User: What is the target?

Expert: A YCII-related domain-containing protein from Allgaiera indica, or possibly one domain of it.

User: Here is its sequence: MIYVVLFKDNPDAPSDLRRRHMAAHLKFLQANPQIKAAGPLAEAGNPAGGLWLVEADDARDIETLIRRDPFWPSGLRATHRILAWNRVHQGAA

And the starting minibinder: SEDLEVWREFSELFELLRKLLKFLKNGKPSSKSSKEFKDIIRRFKKALKKLLKNGDMTAEDYKVIFQQAANNSGLPEVAKFVIDLVDEALEED

Predicted starting complex, target first:
């Protein structure tokens, strides 16, 4: 099953926190191929947190992944939501 | 913002990495000499040069990440080719 994970960033996080943990974060993503897509979100050109698309059988497995991502224990992320994605349509490309 | 600009450059790099690994998975010498394959290599090295210049991640960080990506694609035998592009990006002006 595909899950959508939405992250909101901590507004009080030090401005260099993402940069300091970027290498470890990218290594974490590559080590966990069940995370099929990941990246930051923007709203009208402004940062709006992050998104994962995750293939998993159970949301608890995703909770484990979140805790292992350096962006979480570092305090970069304030909250997360785990949403099951029941895809009805898939366009070409 | 500058954070979104850096994310766009990472997004381009990893998109090009996926395309590169797909070409190498198909394994044909003629596909490696194709105009499209050569363009992917050029753009990949260009993105690498920009990201290495920022100083946030080291060449060794990228080599670890690219080794993991090749392994995850079932292509550990092509990891050296991809890793060597990091050294080429460092040596090219």
């Amino acid at each position: 099953m595909i899950y959508v994970v939405l992250f909101k960033d901590n507004p009080d996080a030090p401005s260099d926190l993402r940069r300091r943990h970027m290498a470890a974060h990218l290594k974490f993503l590559q080590a966990n191929p069940q995370i099929k897509a990941a990246g930051p979100l923007a709203e009208a050109g402004n940062p709006a947190g992050g998104l994962w698309l995750v293939e998993a059988d159970d949301a608890r497995d995703i909770e484990t992944l979140i805790r292992r991502d350096p962006f979480w224990p570092s305090g970069l992320r304030a909250t997360h939501r785990i949403l099951a994605w029941n895809r009805v349509h898939q366009g070409a490309a | 913002s500058e954070d979104l600009e850096v994310w766009r450059e990472f997004s381009e790099l990893f998109e090009l990495l996926r395309k590169l690994l797909k070409f190498l998975k198909n394994g044909k010498p003629s596909s490696k000499s194709s105009k499209e394959f050569k363009d992917i290599i050029r753009r990949f090295k260009k993105a690498l040069k920009k990201l290495l210049k920022n100083g946030d991640m080291t060449a060794e960080d990228y080599k670890v990440i690219f080794q993991q990506a090749a392994n995850n694609s079932g292509l550990p035998e092509v990891a050296k080719f991809v890793i060597d592009l990091v050294d080429e990006a460092l040596e090219e002006d």

Where does the binder sit?

Expert: Mainly along the target's helical stretch from Arg18 to Ala31, and on the strand at Pro40 to Ala42. It faces them with helix 1, helix 4 and the loop before helix 4. All structures and binding effects here are computed, not measured. Each mutant carries substitutions in the binder and is compared with the incumbent, the best design so far.

User: In binder helix 1, Leu4 touches target Ala42 and Pro47, and Trp7 touches target Arg18, Met22, Pro40 and Phe71. The binder's loop residue Met57 meets target Met22, Ala23 and Leu26. Is L4W+W7Y+M57V expected to increase affinity?

Expert: Yes, a large increase is expected, and this becomes the incumbent. Trp4 lies across target Pro40, Leu41 and Ala42. Tyr7 gives up target Phe71 but hydrogen-bonds to Arg18, while Val57 keeps target Met22 and Ala23. A broad ring on the strand and a new polar contact plausibly help, though their contributions cannot be separated.

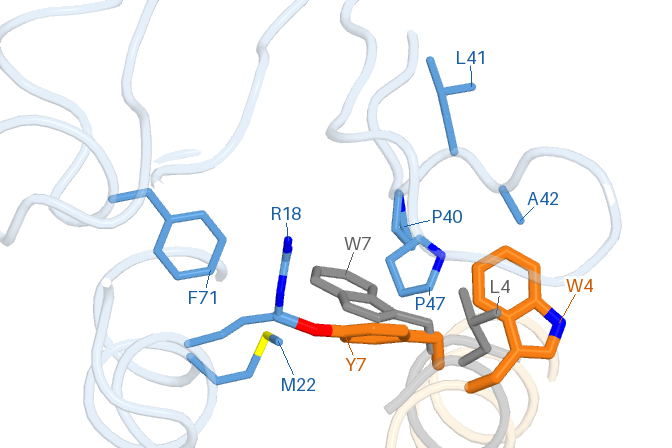
W7Y and L4W near target Arg18, Met22 and Pro40 to Ala42, with old side chains gray, new ones orange and target residues blue. Only one of the repeated predictions is pictured each time, with dashes for its possible hydrogen bonds; the description keeps to bonds found in a majority of the models.

User: Binder Phe14 rests on target Leu26. In helix 4, Val64 touches target Lys27, and Ile65 touches target Leu26, Lys27 and Gln30. Predicted verdict on F14Y+V64I+I65T?

Expert: Strongly detrimental. No reliable binding arrangement emerges. Threonine is smaller and more polar than isoleucine, so it may cover target Leu26 poorly.

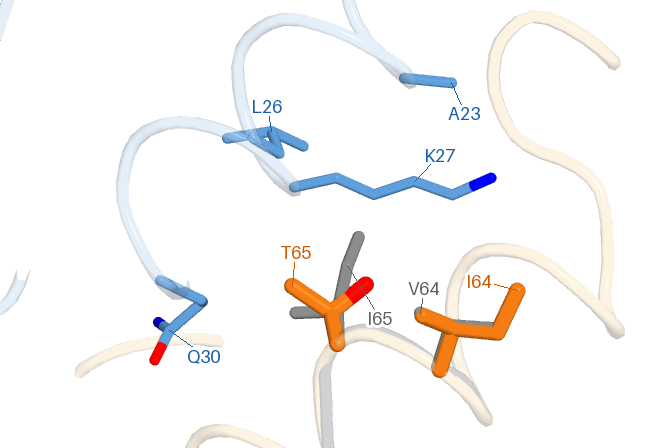
I65T and V64I overlaid on the earlier pose, near target Leu26, Lys27 and Gln30.

User: Binder Pro29 and Ile40 make no lasting target contact, while Val64 leans on target Lys27. Is P29M+I40L+V64E a predicted improvement or regression?

Expert: A regression. Glu64 forms a salt bridge with target Lys27, but binder Asn72 loses its contact with target Pro33. Met29 and Leu40 stay off the interface. An added charge pair does not guarantee a gain.

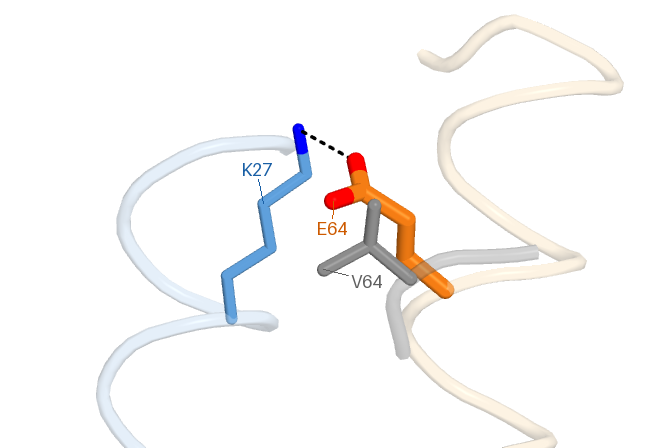
V64E beside target Lys27.

User: Binder Phe10 covers target Met22 and Leu26, and Phe14 and Ile65 share that leucine. Does F10R+F14Y+I65K improve modelled binding?

Expert: No, it's a big step backward, with no dependable pose. Two positive charges on a hydrophobic patch, close to target Lys27, are a likely cause.

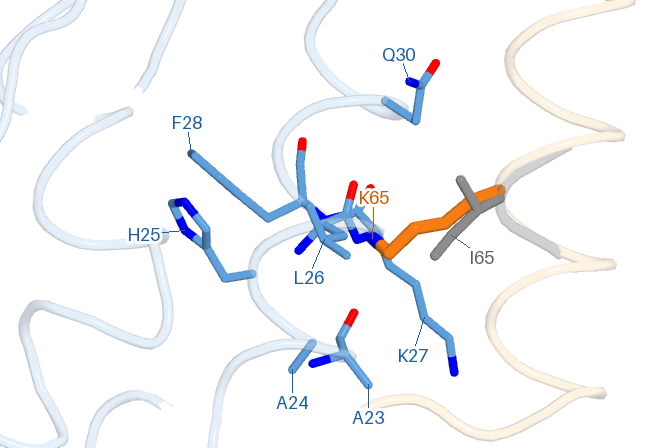
I65K overlaid on the earlier pose, near target Leu26, Lys27 and Gln30.

User: Binder Val57 touches target Met22 and Ala23, Asp61 touches target Ala23 and pairs with Lys27, and Ala69 grazes target Gln30. Is V57Y+D61W+A69Q predicted to be the better binder?

Expert: No, predicted far worse, and its placement is uncertain. Two large rings may crowd the target helix around Ala23, and tryptophan cannot replace the salt bridge.

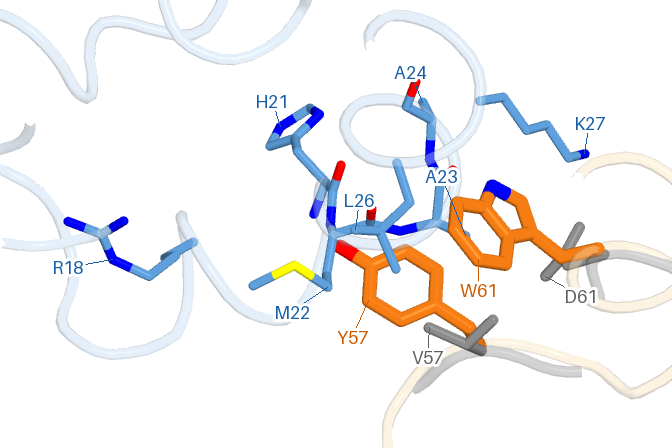
D61W and V57Y overlaid on the earlier pose, near target Met22, Ala23 and Lys27.

User: Binder Asp56 and Asp61 form salt bridges with target Arg19 and Lys27, respectively, and Ile65 sits against target Leu26. Rate D56N+D61Q+I65M as positive, negative or null for predicted affinity.

Expert: Strongly negative, most likely. The complex has no convincing pose. Amides can hydrogen-bond but lack charge, so losing both salt bridges is a reasonable explanation, with the flexible methionine another suspect.

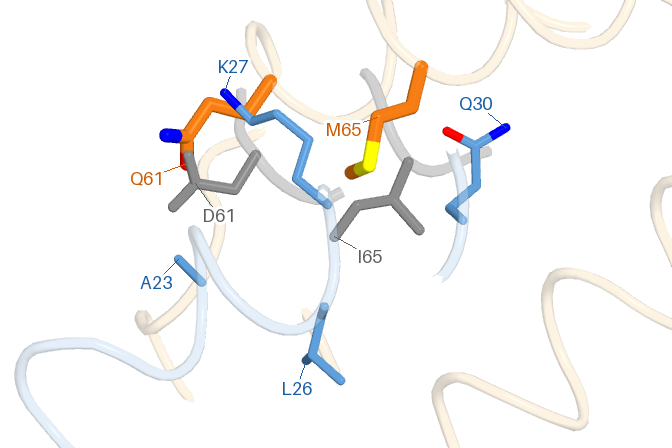
I65M and D61Q near target Ala23, Leu26, Lys27 and Gln30.

User: Binder Val64, Ile65 and Gln68 together cover target Leu26, Lys27 and Gln30. Should V64W+I65Q+Q68F raise affinity?

Expert: No, a large decrease is expected, without a trustworthy pose. The mutant puts a polar group by target Leu26 and bulky rings by the polar Lys27 and Gln30, probably a poor match.

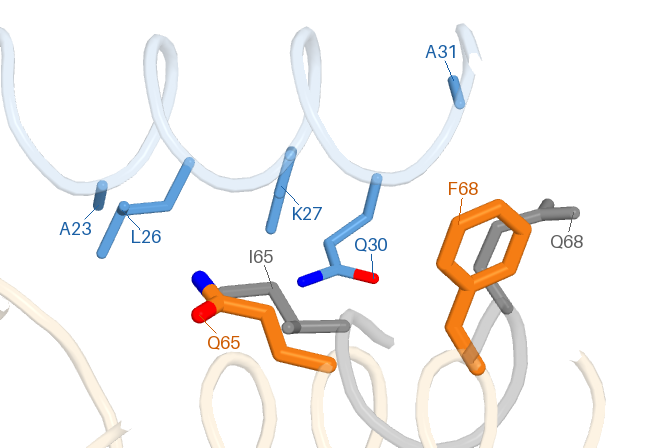
I65Q and Q68F near target Leu26, Lys27, Gln30 and Ala31.

User: Binder Phe10 touches target Met22 and Leu26, Phe14 touches that leucine too, and Asp56 pairs with target Arg19. Computed verdict on F10L+F14Y+D56E?

Expert: Neutral, so the incumbent stays. Leu10 keeps only target Leu26, Tyr14 brushes target Leu26 and Gln30, and Glu56 preserves the salt bridge. Retaining hydrophobicity and charge seems sufficient here. It also suggests F14Y was not the main problem in the earlier mutants.

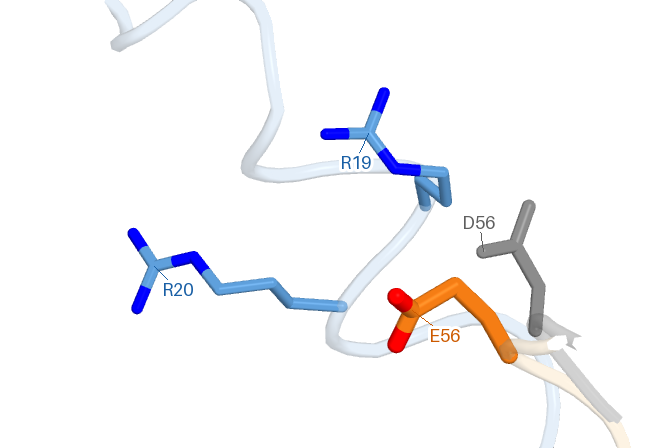
D56E near target Arg19 and Arg20.

User: Binder Phe14 meets target Leu26, Asp56 pairs with target Arg19, and Val57 touches target Met22 and Ala23. For predicted binding, is F14W+D56L+V57L an improvement or a regression?

Expert: A severe regression, with no clear docking position. Leucine at 56 cannot form a salt bridge, and the larger side chains at 14 and 57 may fit poorly.

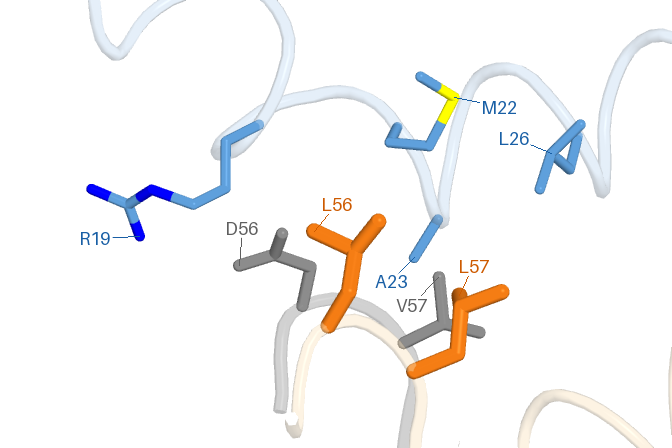
D56L and V57L near target Arg19, Met22, Ala23 and Leu26.

User: The binder's Asp3, Lys19 and Asn26, all in helix 1, have no stable target contacts. Is D3E+K19R+N26K a modelled improvement?

Expert: Yes, an improvement, and it becomes the incumbent. Glu3 just reaches target Arg18, while the binder's Arg19 and Lys26 stay clear. So little contact hardly explains the gain, though better helix stability might contribute.

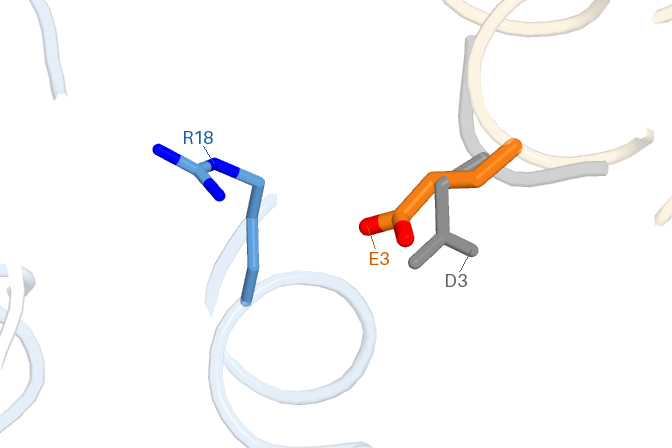
D3E beside target Arg18.

User: Binder Pro29, Leu52 and Leu90, in helices 2, 3 and 5, lie off the interface. Is P29M+L52F+L90K predicted to bind better?

Expert: No, predicted much worse. None of the new residues holds a target contact, so the interface offers no explanation. Replacing the leucines may disturb the binder's own packing.

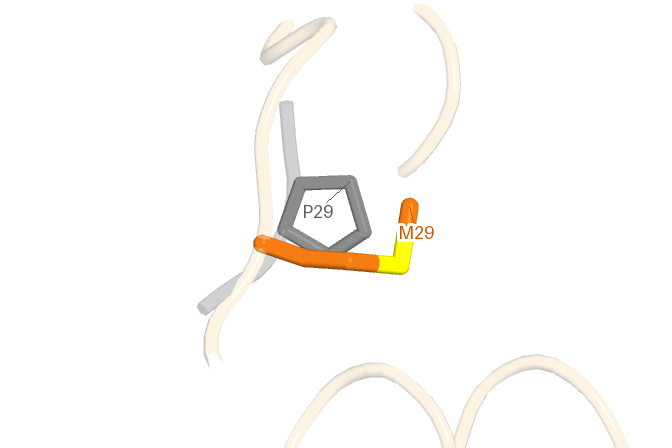
P29M, with no target residue close enough to draw.

User: Binder Glu3 grazes target Arg18, Asp61 pairs with target Lys27, and Asn72 hydrogen-bonds to the backbone of target Gln30 and touches Pro33. How does E3I+D61Q+N72Q rate for predicted affinity?

Expert: Strongly negative, most likely. The binder shifts. Ile3 gains target Arg18, Pro40 and Pro47, but Gln61 loses its hold and Gln72 merely rests on target Ala31. Binder Tyr7 stops packing against target Arg18, and binder Gln68 moves from target Gln30 to Lys27. Helix 4 has apparently lost two polar anchors.

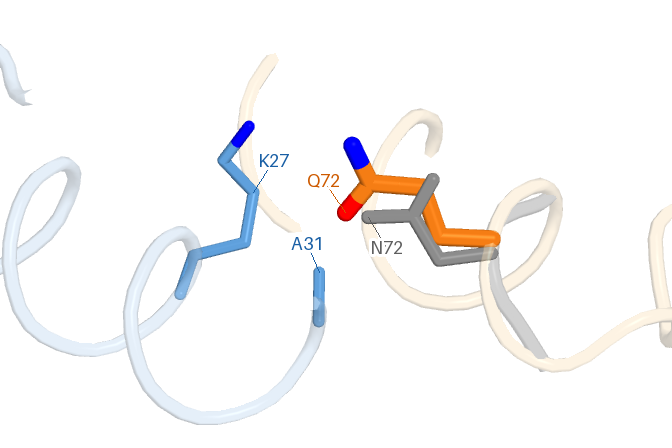
N72Q with the old binder overlaid on the new pose, near target Lys27 and Ala31.

User: Binder loop residues Lys28 and Gly55, and Pro29 at the start of helix 2, make no consistent target contact. Is K28G+P29M+G55S expected to increase affinity?

Expert: Yes, an increase is expected, making this the incumbent. The new residues remain off the interface, while binder Gln68 and Asn72 lose contact with target Ala31 and Pro33, respectively. Contacts do not account for the gain; altered loop geometry might. P29M also appeared in two losing mutants, so it cannot be credited alone.

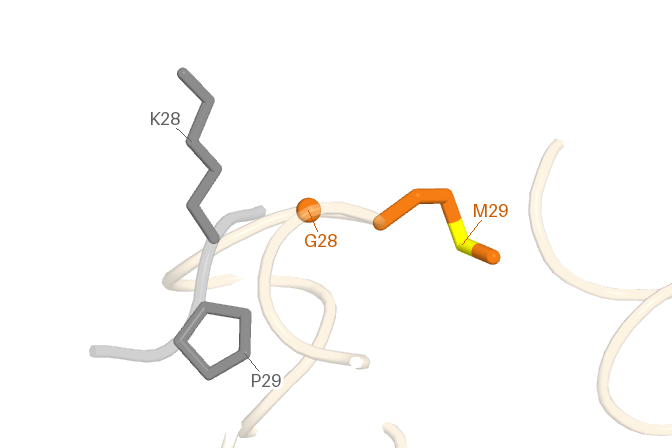
K28G and P29M with the old binder overlaid on the new pose, and no target residue close enough to draw.

User: Binder Asp56 pairs with target Arg19, Val57 touches target Met22 and Ala23, and Gln68 lies on target Gln30. Predicted verdict on D56R+V57A+Q68N?

Expert: Highly detrimental. Arg56 sits near the like-charged target Arg20, and Ala57 only skims target Ala23. Binder Asp61 loses target Ala23, and binder Ile65 loses target Leu26. Asn68 hydrogen-bonds to target Gln30 and helix 1 gains contacts, but repulsion and looser packing probably outweigh these.

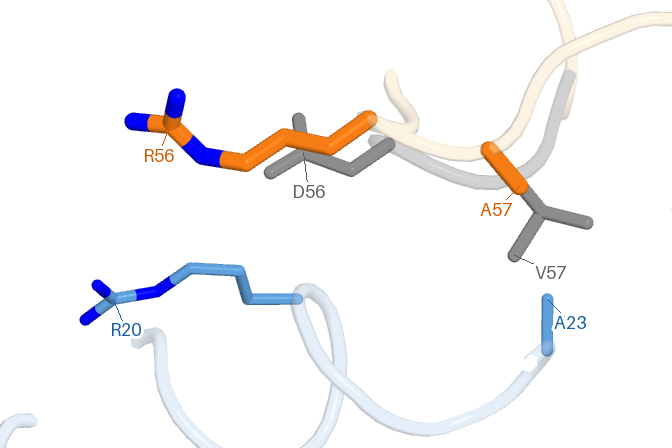
D56R and V57A with the old binder overlaid on the new pose, near target Arg20 and Ala23.

User: Binder Glu3 brushes target Ser15 and Arg18, Phe10 covers target Met22 and Leu26, and Val57 meets target Met22 and Ala23. Is E3L+F10L+V57A a computed improvement or regression?

Expert: A large regression. Leu3 rests on target Arg18 and Leu10 keeps both partners, but Ala57 scarcely reaches target Ala23, and binder Ile65 loses target Gln30. Since F10L was tolerated earlier, suspicion falls on the undersized alanine or the missing acid at 3.

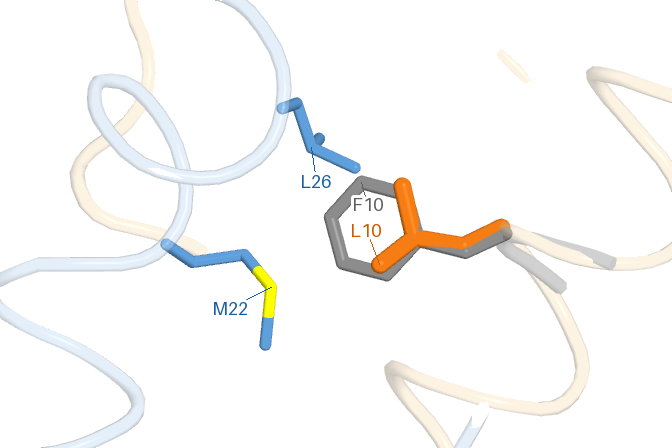
F10L near target Met22 and Leu26.

User: Binder Phe10 sits on target Met22 and Leu26, Asp56 pairs with target Arg19, and Asn72 bonds to the backbone of target Gln30. Does F10Y+D56E+N72M improve predicted binding?

Expert: No, it's a major step backward. Tyr10 keeps both contacts, but Glu56 only grazes target Arg19 and Arg20, and Met72 trades the hydrogen bond for contact with target Pro33. Those lost polar links may explain it. Glutamate held the salt bridge earlier, so its fit seems to depend on context.

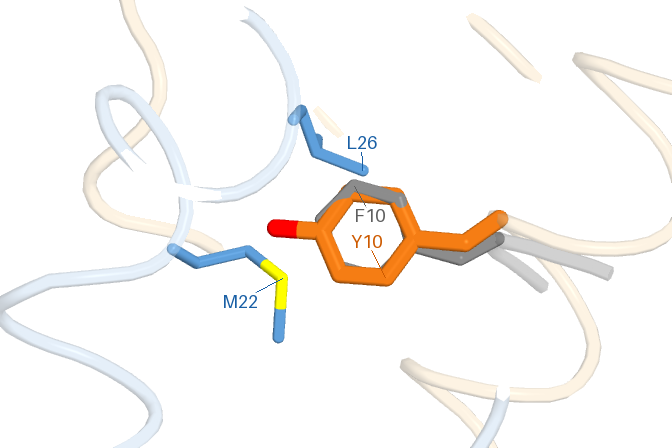
F10Y near target Met22 and Leu26.

User: Binder Phe14 touches target Leu26, Ala69 grazes target Gln30, and Asn72 bonds to that glutamine's backbone. Is F14L+A69E+N72Y predicted to be the better binder?

Expert: No, predicted far worse. Leu14 moves to target Gln30, and Tyr72 finds no lasting partner. Binder Tyr7 and Phe10 stop packing on target Arg18 and Met22, respectively. Gains include a hydrogen bond from Glu69 to target Gln30 and a salt bridge from binder Glu3 to target Arg18, but these apparently cannot offset the losses.

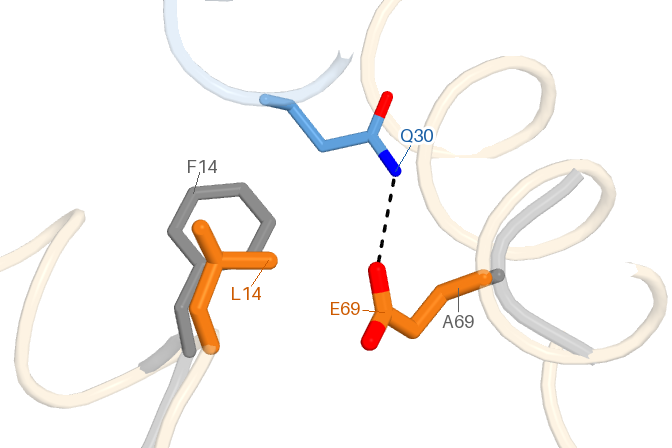
F14L and A69E with the old binder overlaid on the new pose, near target Gln30.

User: Binder Tyr7 hydrogen-bonds to target Arg18 and touches Met22 and Pro40, while binder Asp56 and Asp61 pair with target Arg19 and Lys27. Is Y7H+D56F+D61K positive, negative or null for modelled affinity?

Expert: Strongly negative, most likely, with no credible pose. Both acids are gone, Lys61 would face target Lys27, and the smaller histidine may not reach all of tyrosine's partners.

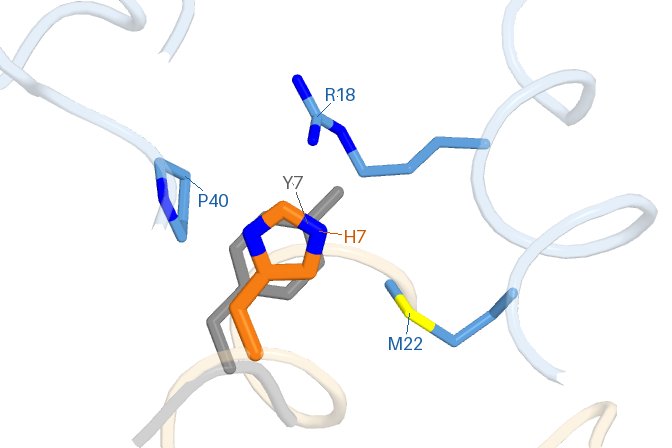
Y7H overlaid on the earlier pose, near target Arg18, Met22 and Pro40.

User: Which design is best overall?

Expert: The one combining L4W+W7Y+M57V, D3E+K19R+N26K and K28G+P29M+G55S. It is predicted to bind far better than the start, with a confidently modelled interface.

Its sequence is: SEEWEVYREFSELFELLRRLLKFLKKGGMSSKSSKEFKDIIRRFKKALKKLLKNSDVTAEDYKVIFQQAANNSGLPEVAKFVIDLVDEALEED

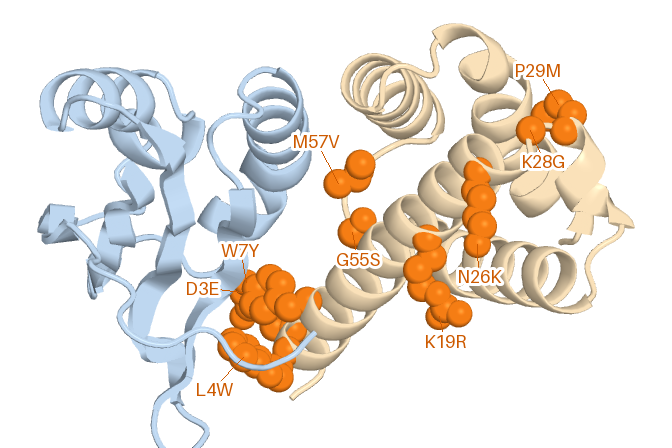
The final complex, with the target pale blue, the binder pale orange and side chains that differ from the start as orange spheres.

User: What does this target want from a binder?

Expert: The predictions favor hydrophobic cover flanked by polar anchors, although every inference comes from grouped substitutions. In binder helix 1, they favor Trp4 on the target's Pro40 to Ala42 strand and Tyr7 hydrogen-bonding to target Arg18. Binder Phe10, Phe14 and Ile65 surround target Leu26. Leucine at 10 and tyrosine at 14 were tolerated together, whereas every mutant replacing Ile65 lost a reliable pose. Binder position 57 appears to suit compact valine against target Met22 and Ala23.

They also favor acids at binder positions 56 and 61, preferably aspartates, opposite target Arg19 and Lys27. Along helix 4, Val64 rests on target Lys27, Gln68 lies on target Gln30, and Asn72 bonds to that glutamine's backbone.

They argue against neutralizing or reversing those acids, putting charge on the hydrophobic patch, enlarging or shrinking Val57, and replacing Asn72. Positions away from the interface can shift predicted binding either way, and extra contacts did not make up for lost anchors.